Student: The target is the gamma subunit of sarcosine oxidase from Pseudomonadota: MAELIAKAALDGQGPVTRAGLVLSVLPPSPVWSIAPFPGEDLTPALATLGLEFPAPGRSNSAGDLSLIWTGRDQAFLLGGRPPEGLAAAVTDQSGAWAGFSLAGAGGEAALARLVTPDLRLAAFPIGHVVRTGLNHIPAIILREGETEFHIRVFRSMARSAWAELVEVLEHLAARAVAVQGGASAPARTG

The starting binder is a nanobody: QVQLQESGGGLVQAGGSLRLSCAASERLDDLRSVGWFRQGPGKEREFAAAISLKDDSTYYADSVKGRFTISRDNDKNTVYLQMNSLKPDDTAVYYCAAYGKGKDPSTGGYYWTQYWGQGTQVTVSS

In silico complex, binder last:
Amino acid sequence: MAELIAKAALDGQGPVTRAGLVLSVLPPSPVWSIAPFPGEDLTPALATLGLEFPAPGRSNSAGDLSLIWTGRDQAFLLGGRPPEGLAAAVTDQSGAWAGFSLAGAGGEAALARLVTPDLRLAAFPIGHVVRTGLNHIPAIILREGETEFHIRVFRSMARSAWAELVEVLEHLAARAVAVQGGASAPARTG
Amino acid sequence: QVQLQESGGGLVQAGGSLRLSCAASERLDDLRSVGWFRQGPGKEREFAAAISLKDDSTYYADSVKGRFTISRDNDKNTVYLQMNSLKPDDTAVYYCAAYGKGKDPSTGGYYWTQYWGQGTQVTVSS
């Protein structure tokens, strides 16, 4: 039973701290896809929630609700069920995604080992979203803060994505120990 | 869970006024928004007006802007819709809706969702 719980879902997985970075599983939360019908403006309905439909690559939040861009004329509402009567195709995605938080000053460098887009703060400011590969695993990556990323993958790939991220953190930790151990690199001379 | 009770509907002549009330079972400050939707004969339910309970910003459909005013009274846990210059096209069942927290019975966690009242009939005669 414990073996099944650990493999079937990341629920109950504790944080991993390595190299000053903390990787954790985000709590389960509603995830709903919203795709406006052509020509429809959702602004009044979304504004009552403190939100707006995101521009490409962008997100916005109001407390524990977030609306993140996920593709052409599509966004995910995180943290709540959309109001009824939206002029939009609305689909419950809550069971399809797993989310992680990667927090700490080295997060950009850690993710650079797995993703192609430039995730440095100047190129990927707070509230920006990219849909890209985490290595070969499709992912949605959001910069939540100066030193925090949220990473979402299909639930079926969650164990693999977690393992990839942990492996990066372990390699960064091993590298940091080797540097502190006083081994001088010849590159300083050349 | 949030319960909503509308009142104030009725029959009114064109050009007249009505004020609808929506009493909430929870404090308004625990809700994110309260709004009014309406469904006319043979039509789909449409947005009419809403108020954000975080900053009191108000929002109106173009068809009612300038004629309808939404407001709140925290002491009574009530949101009002003042409807002026009513037209026959305003004839509809008016529903109060609030966006509040619900508890997921399977997880025990909270999430935001929309709650509806039962509706109140407004009829505007020529």

Where do they meet?

Tutor: The target offers helical residues Pro44, Ala47, Thr48 and Leu49, strand residues including Ala62 and Leu65, and loops bearing Pro30, Asp64, Gly79, Arg81, Pro83 and Glu84. Numbering runs sequentially along each chain, without an antibody scheme. All structures and effects here are computed, so real binding may differ. Each mutant is compared with the parent sequence, the best design so far.

Student: Are the binder mutations Y99F and K101T likely to reinforce the interaction?

Tutor: No, they likely undermine it severely. In CDR3, Tyr99 hydrogen-bonds to the target's Arg81 backbone, and Lys101 forms a salt bridge with its Asp64. Phenylalanine lacks the hydroxyl and threonine the charge, so either loss could matter. The mutant has no reliable pose to inspect.

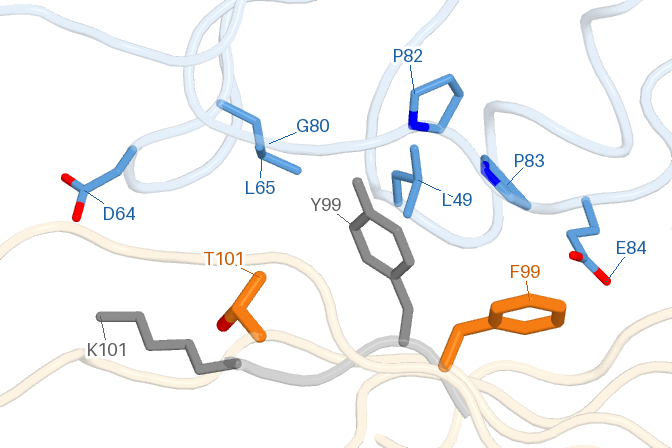
Y99F and K101T near the target's Asp64, Leu65 and Pro83, with old side chains gray, new ones orange and target residues blue. Throughout, dashed lines are the polar contacts of just the one model drawn; the text follows the consensus of the predictions, so the two can differ.

Student: Do S33H and T113W make it bind better?

Tutor: No, predicted binding is far worse. Ser33 in CDR1 rests against the target's Thr48, while Thr113 in CDR3 only grazes its Arg81. Both replacements are bulkier, so crowding is plausible, though the mutant's placement is uncertain.

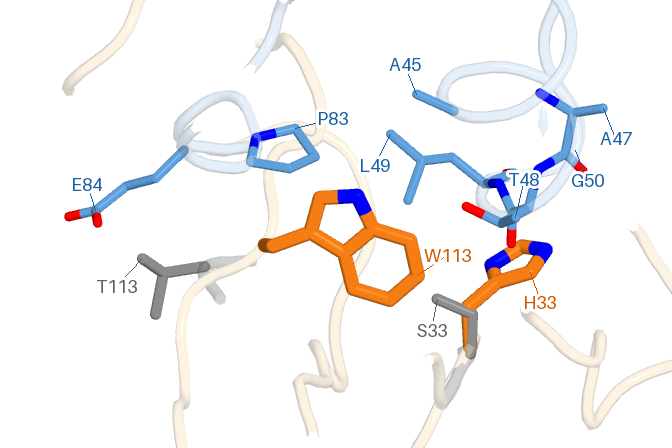
S33H and T113W laid onto the parent's pose, near the target's Thr48 and Pro83.

Student: Which way do Y99W and Y111M shift affinity?

Tutor: Downward; it likely drops steeply. Tyr99 nestles against the target's Leu49, Leu65 and Pro83, and Tyr111, also in CDR3, against its Pro30. Tryptophan is larger and lacks the hydroxyl, and methionine gives up a ring suited to stacking on proline. With no dependable pose, both remain suspects.

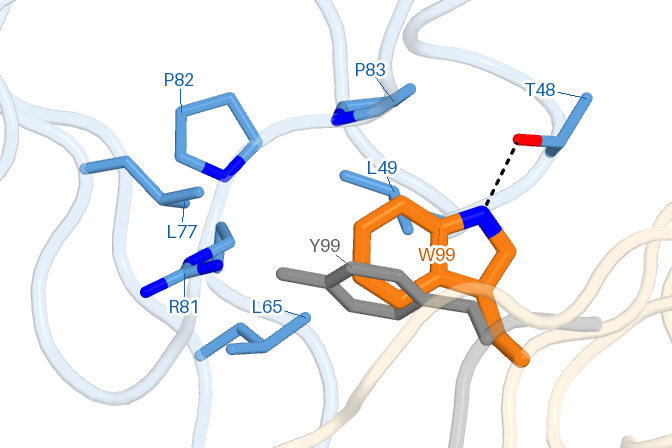
Y99W among the target's Leu49, Leu65 and Pro83.

Student: Would R32F with Y59L strengthen the interaction?

Tutor: No, it is likely much weakened, with no clear docking. Arg32 in CDR1 hydrogen-bonds to the target's Leu49 and Ala62 backbones and pairs with its Asp64, none of which a phenylalanine side chain can do. Leucine also removes the CDR2 ring that Tyr59 lays on the target's Ala47 and Thr48.

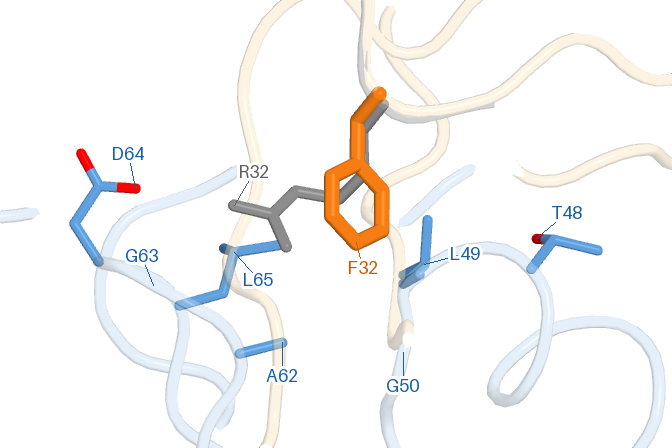
R32F laid onto the parent's pose, near the target's Leu49, Ala62 and Asp64.

Student: Does binding improve with Y59F and Y111P?

Tutor: No, it is expected to be far worse. Phenylalanine keeps Tyr59's ring, but proline removes the one lying on the target's Pro30 and may distort CDR3. No convincing pose emerges to separate the effects.

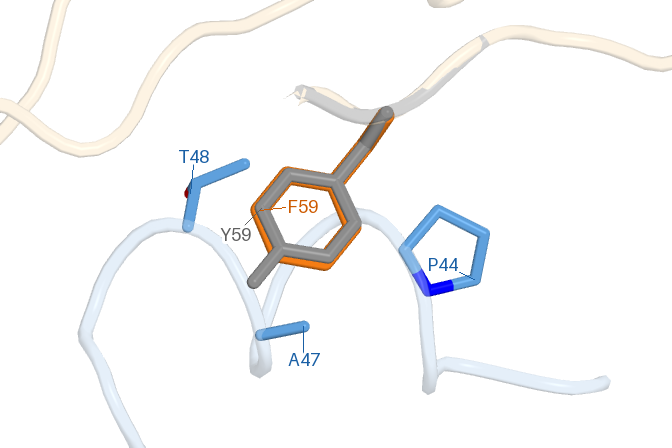
Y59F laid onto the parent's pose, beside the target's Pro44, Ala47 and Thr48.

Student: Where does affinity go with Y59R and Y111P?

Tutor: Sharply down, in the prediction, again without a settled pose. Arginine puts a charge where tyrosine covers the target's uncharged Ala47 and Thr48. Y111P is shared with the previous mutant and could explain both results, but neither isolates it.

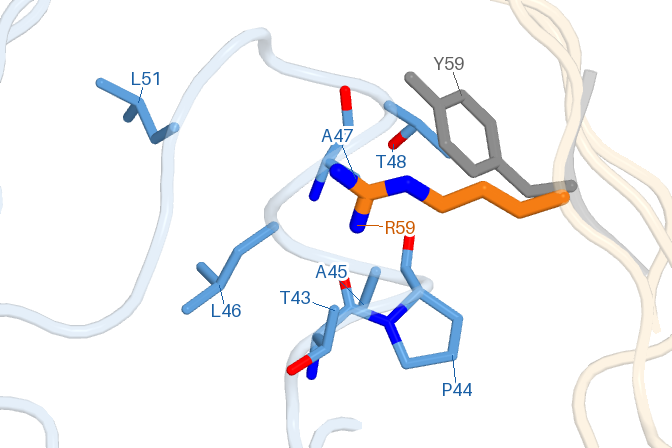
Y59R laid onto the parent's pose, beside the target's Ala47 and Thr48.

Student: Is the interaction reinforced by R32N and W112Q?

Tutor: No, it is likely badly undermined. Asparagine lacks Arg32's reach and charge. Trp112 in CDR3 hydrogen-bonds to the target's Asp64 and leans on its Leu65, while its backbone pairs with the target's Gly79 and Arg81. Glutamine could keep those backbone bonds in principle, but no trustworthy pose shows what survives.

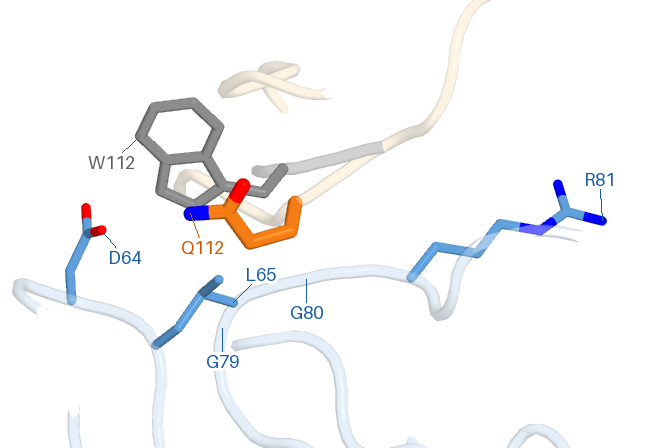
W112Q laid onto the parent's pose, near the target's Asp64, Leu65 and Gly79.

Student: Do Y99F and Y111I give better binding?

Tutor: No, modelled binding is far worse and the placement unclear. Tyr99's hydroxyl, the likely partner of the target's Arg81 backbone, is gone again, and branched isoleucine replaces the flat ring against its Pro30. The hydroxyl may matter, but it never goes alone.

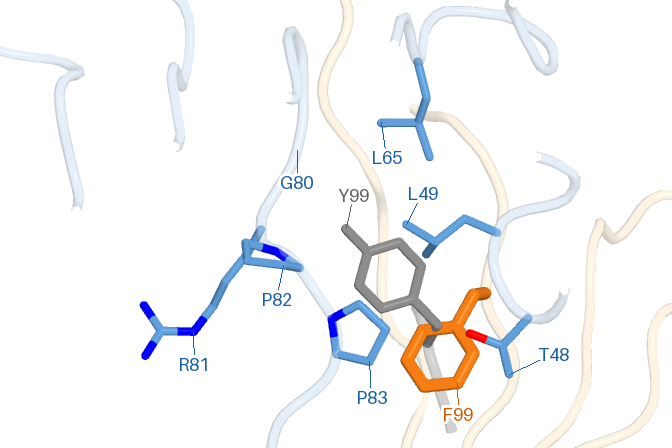
Y99F near the target's Leu49, Leu65 and Arg81.

Student: In which direction do S33G and Y111W move affinity?

Tutor: Downward; it likely drops, though less steeply than in the earlier mutants. Glycine removes the side chain touching the target's Thr48, while tryptophan keeps an aromatic ring available for its Pro30. That might soften the loss, but this pose is doubtful too.

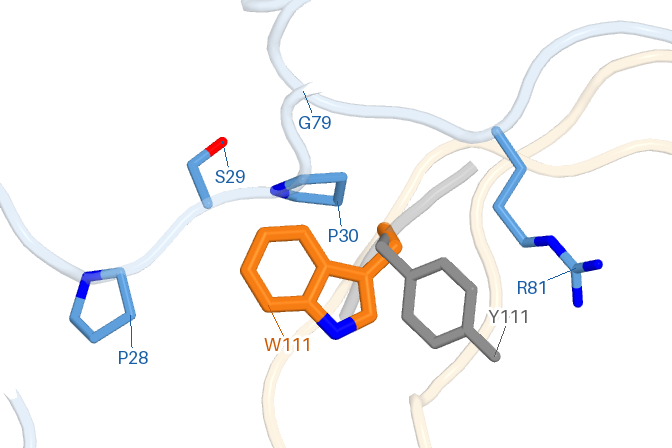
Y111W near the target's Pro30 and Arg81.

Student: Are R32K and S33P likely to strengthen the interaction?

Tutor: No, they likely weaken it greatly. Lysine keeps the charge but lacks the branched tip with which Arg32 bonds to the target's Leu49 and Ala62. Proline could also bend CDR1 beside the target's Thr48. Both are inferences, since the mutant finds no firm pose.

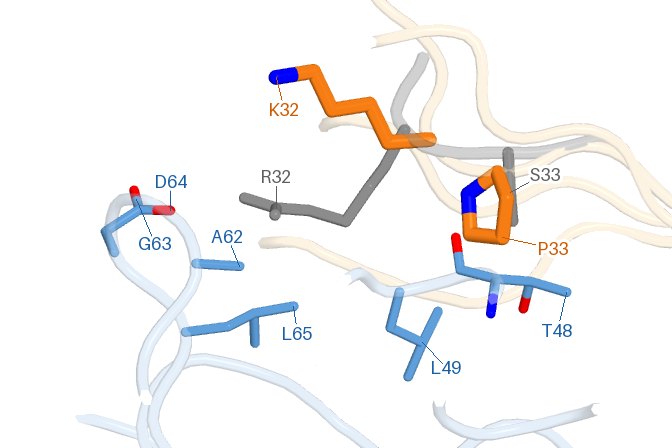
R32K and S33P laid onto the parent's pose, near the target's Thr48, Ala62 and Asp64.

Student: Does it bind better with D30S and S52N?

Tutor: Yes, predicted binding goes up. Ser52 in CDR2 only brushes the target's Thr48, whereas Asn52 sits against it and hydrogen-bonds to the target's Ala47 and Thr48 backbones. The longer amide plausibly reaches carbonyls exposed on that helix. Position 30 in CDR1 makes no lasting contact before or after, though an indirect contribution is possible. Both mutations enter the parent sequence.

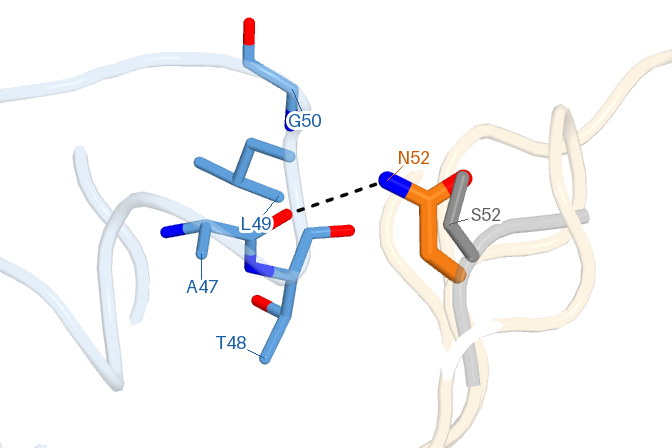
S52N beside the target's Ala47 and Thr48.

Student: How do Y59K and W112Y shift affinity?

Tutor: It likely falls a long way. In this parent, Tyr59 also hydrogen-bonds to the target's Ala47 backbone, and flexible lysine may not replace that bond and the ring's packing. Tyrosine would present a different shape from Trp112 to the target's Asp64 and Leu65. Without a credible pose, the cause stays open.

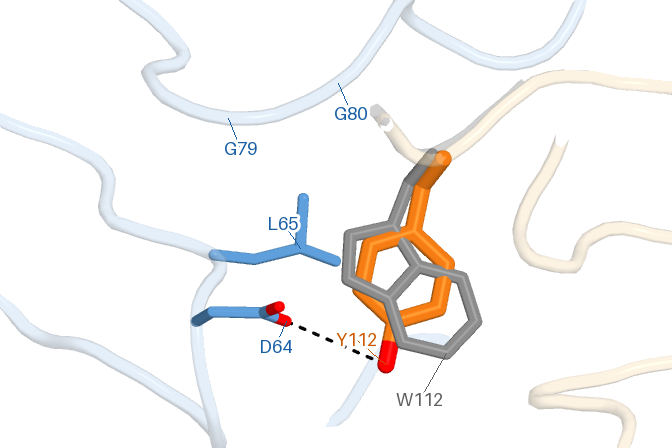
W112Y near the target's Asp64 and Leu65.

Student: Would G109S and W112G reinforce the interaction?

Tutor: Yes, it is likely reinforced. Gly112 keeps the backbone bonds to the target's Gly79 and Arg81 but gives up tryptophan's contacts with its Asp64 and Leu65. The binder's Arg32 also loses its salt bridge to Asp64. Position 109 in CDR3 has no stable contact either way. The contacts don't explain the gain; perhaps the loop settles more easily. Both mutations join the parent sequence.

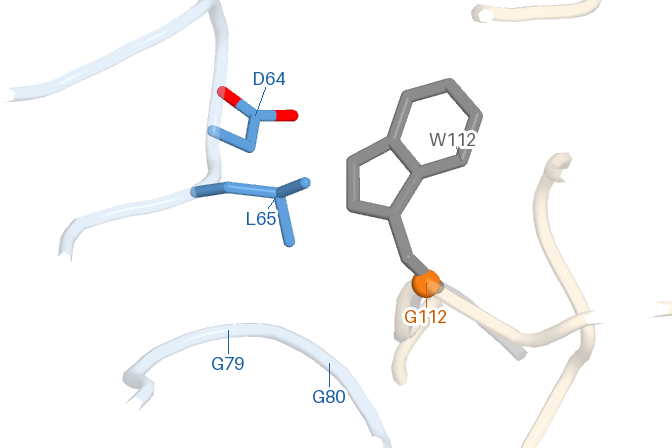
W112G near the target's Asp64, Leu65 and Gly79.

Student: Do R32F and Y59W improve binding?

Tutor: No, it is computed to be far worse. Phe32 touches the target's Leu65 but loses arginine's bonds to its Leu49 and Ala62 backbones. Trp59 lies on the target's Pro44 and Ala47, giving up the Ala47 hydrogen bond and the Thr48 contact. The binder's Ser33 gains a bond to the Thr48 backbone, while its Asn52 loses one. The new nonpolar contacts seem a poor trade for the lost hydrogen bonds.

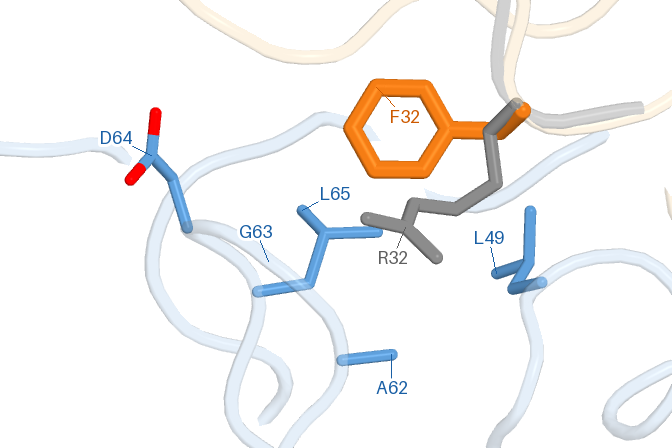
R32F near the target's Leu49, Ala62 and Leu65.

Student: Which way does affinity move with K101D and T113A?

Tutor: Downward; a large drop is expected. Aspartate replaces Lys101's attraction to the target's Asp64 with probable repulsion, while alanine trims a residue that scarcely meets its Arg81. Charge reversal is the likelier cause, though no reliable pose confirms it.

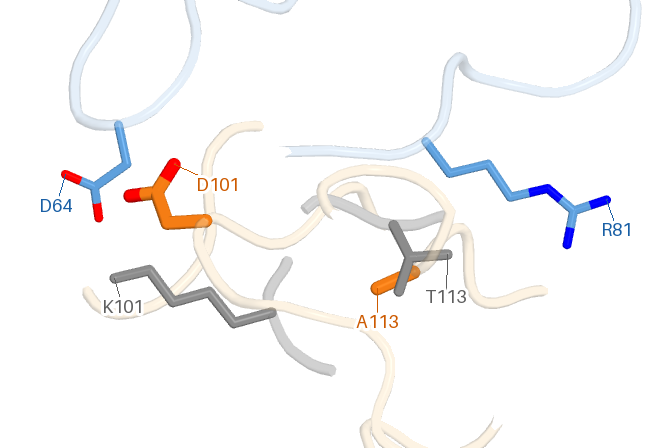
K101D and T113A laid onto the parent's pose, near the target's Asp64 and Arg81.

Student: Which design comes out best overall?

Tutor: The one carrying D30S, S52N, G109S and W112G. It is predicted to bind far better than the start, with moderate confidence in its interface: QVQLQESGGGLVQAGGSLRLSCAASERLDSLRSVGWFRQGPGKEREFAAAINLKDDSTYYADSVKGRFTISRDNDKNTVYLQMNSLKPDDTAVYYCAAYGKGKDPSTGSYYGTQYWGQGTQVTVSS

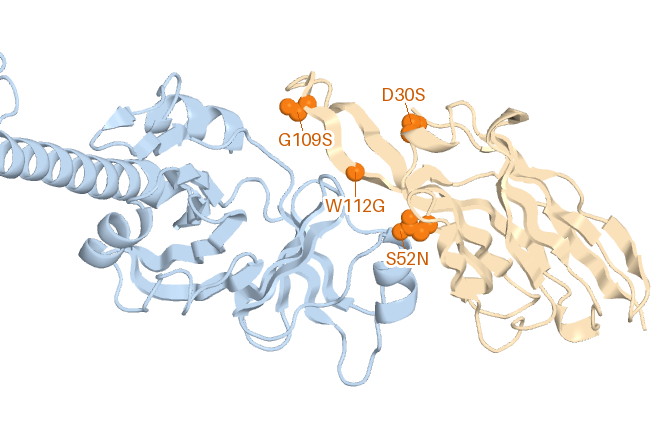
The whole final complex, with the target pale blue, the binder pale orange and side chains that differ from the start as orange spheres.

Student: So what does this target want from a binder?

Tutor: The predictions favor hydrogen bonds to its backbone, backed by close packing. On the binder, that means Arg32 reaching the target's Leu49 and Ala62, Asn52 its Thr48, Tyr59 its Ala47, Tyr99 its Arg81 and Gln114 its Glu84. They also favor positive Lys101 opposite the target's Asp64, small Ser33 against its Thr48, and the rings of Phe47 and Tyr111 on its Pro44 and Pro30. At binder position 112, backbone pairing with the target's Gly79 and Arg81 appears sufficient, with no side chain needed.

They argue against trading those polar anchors for nonpolar bulk, removing or reversing the charge at 101, and putting proline at 33 or 111. Since the mutations all come in pairs, each single-position preference remains an inference.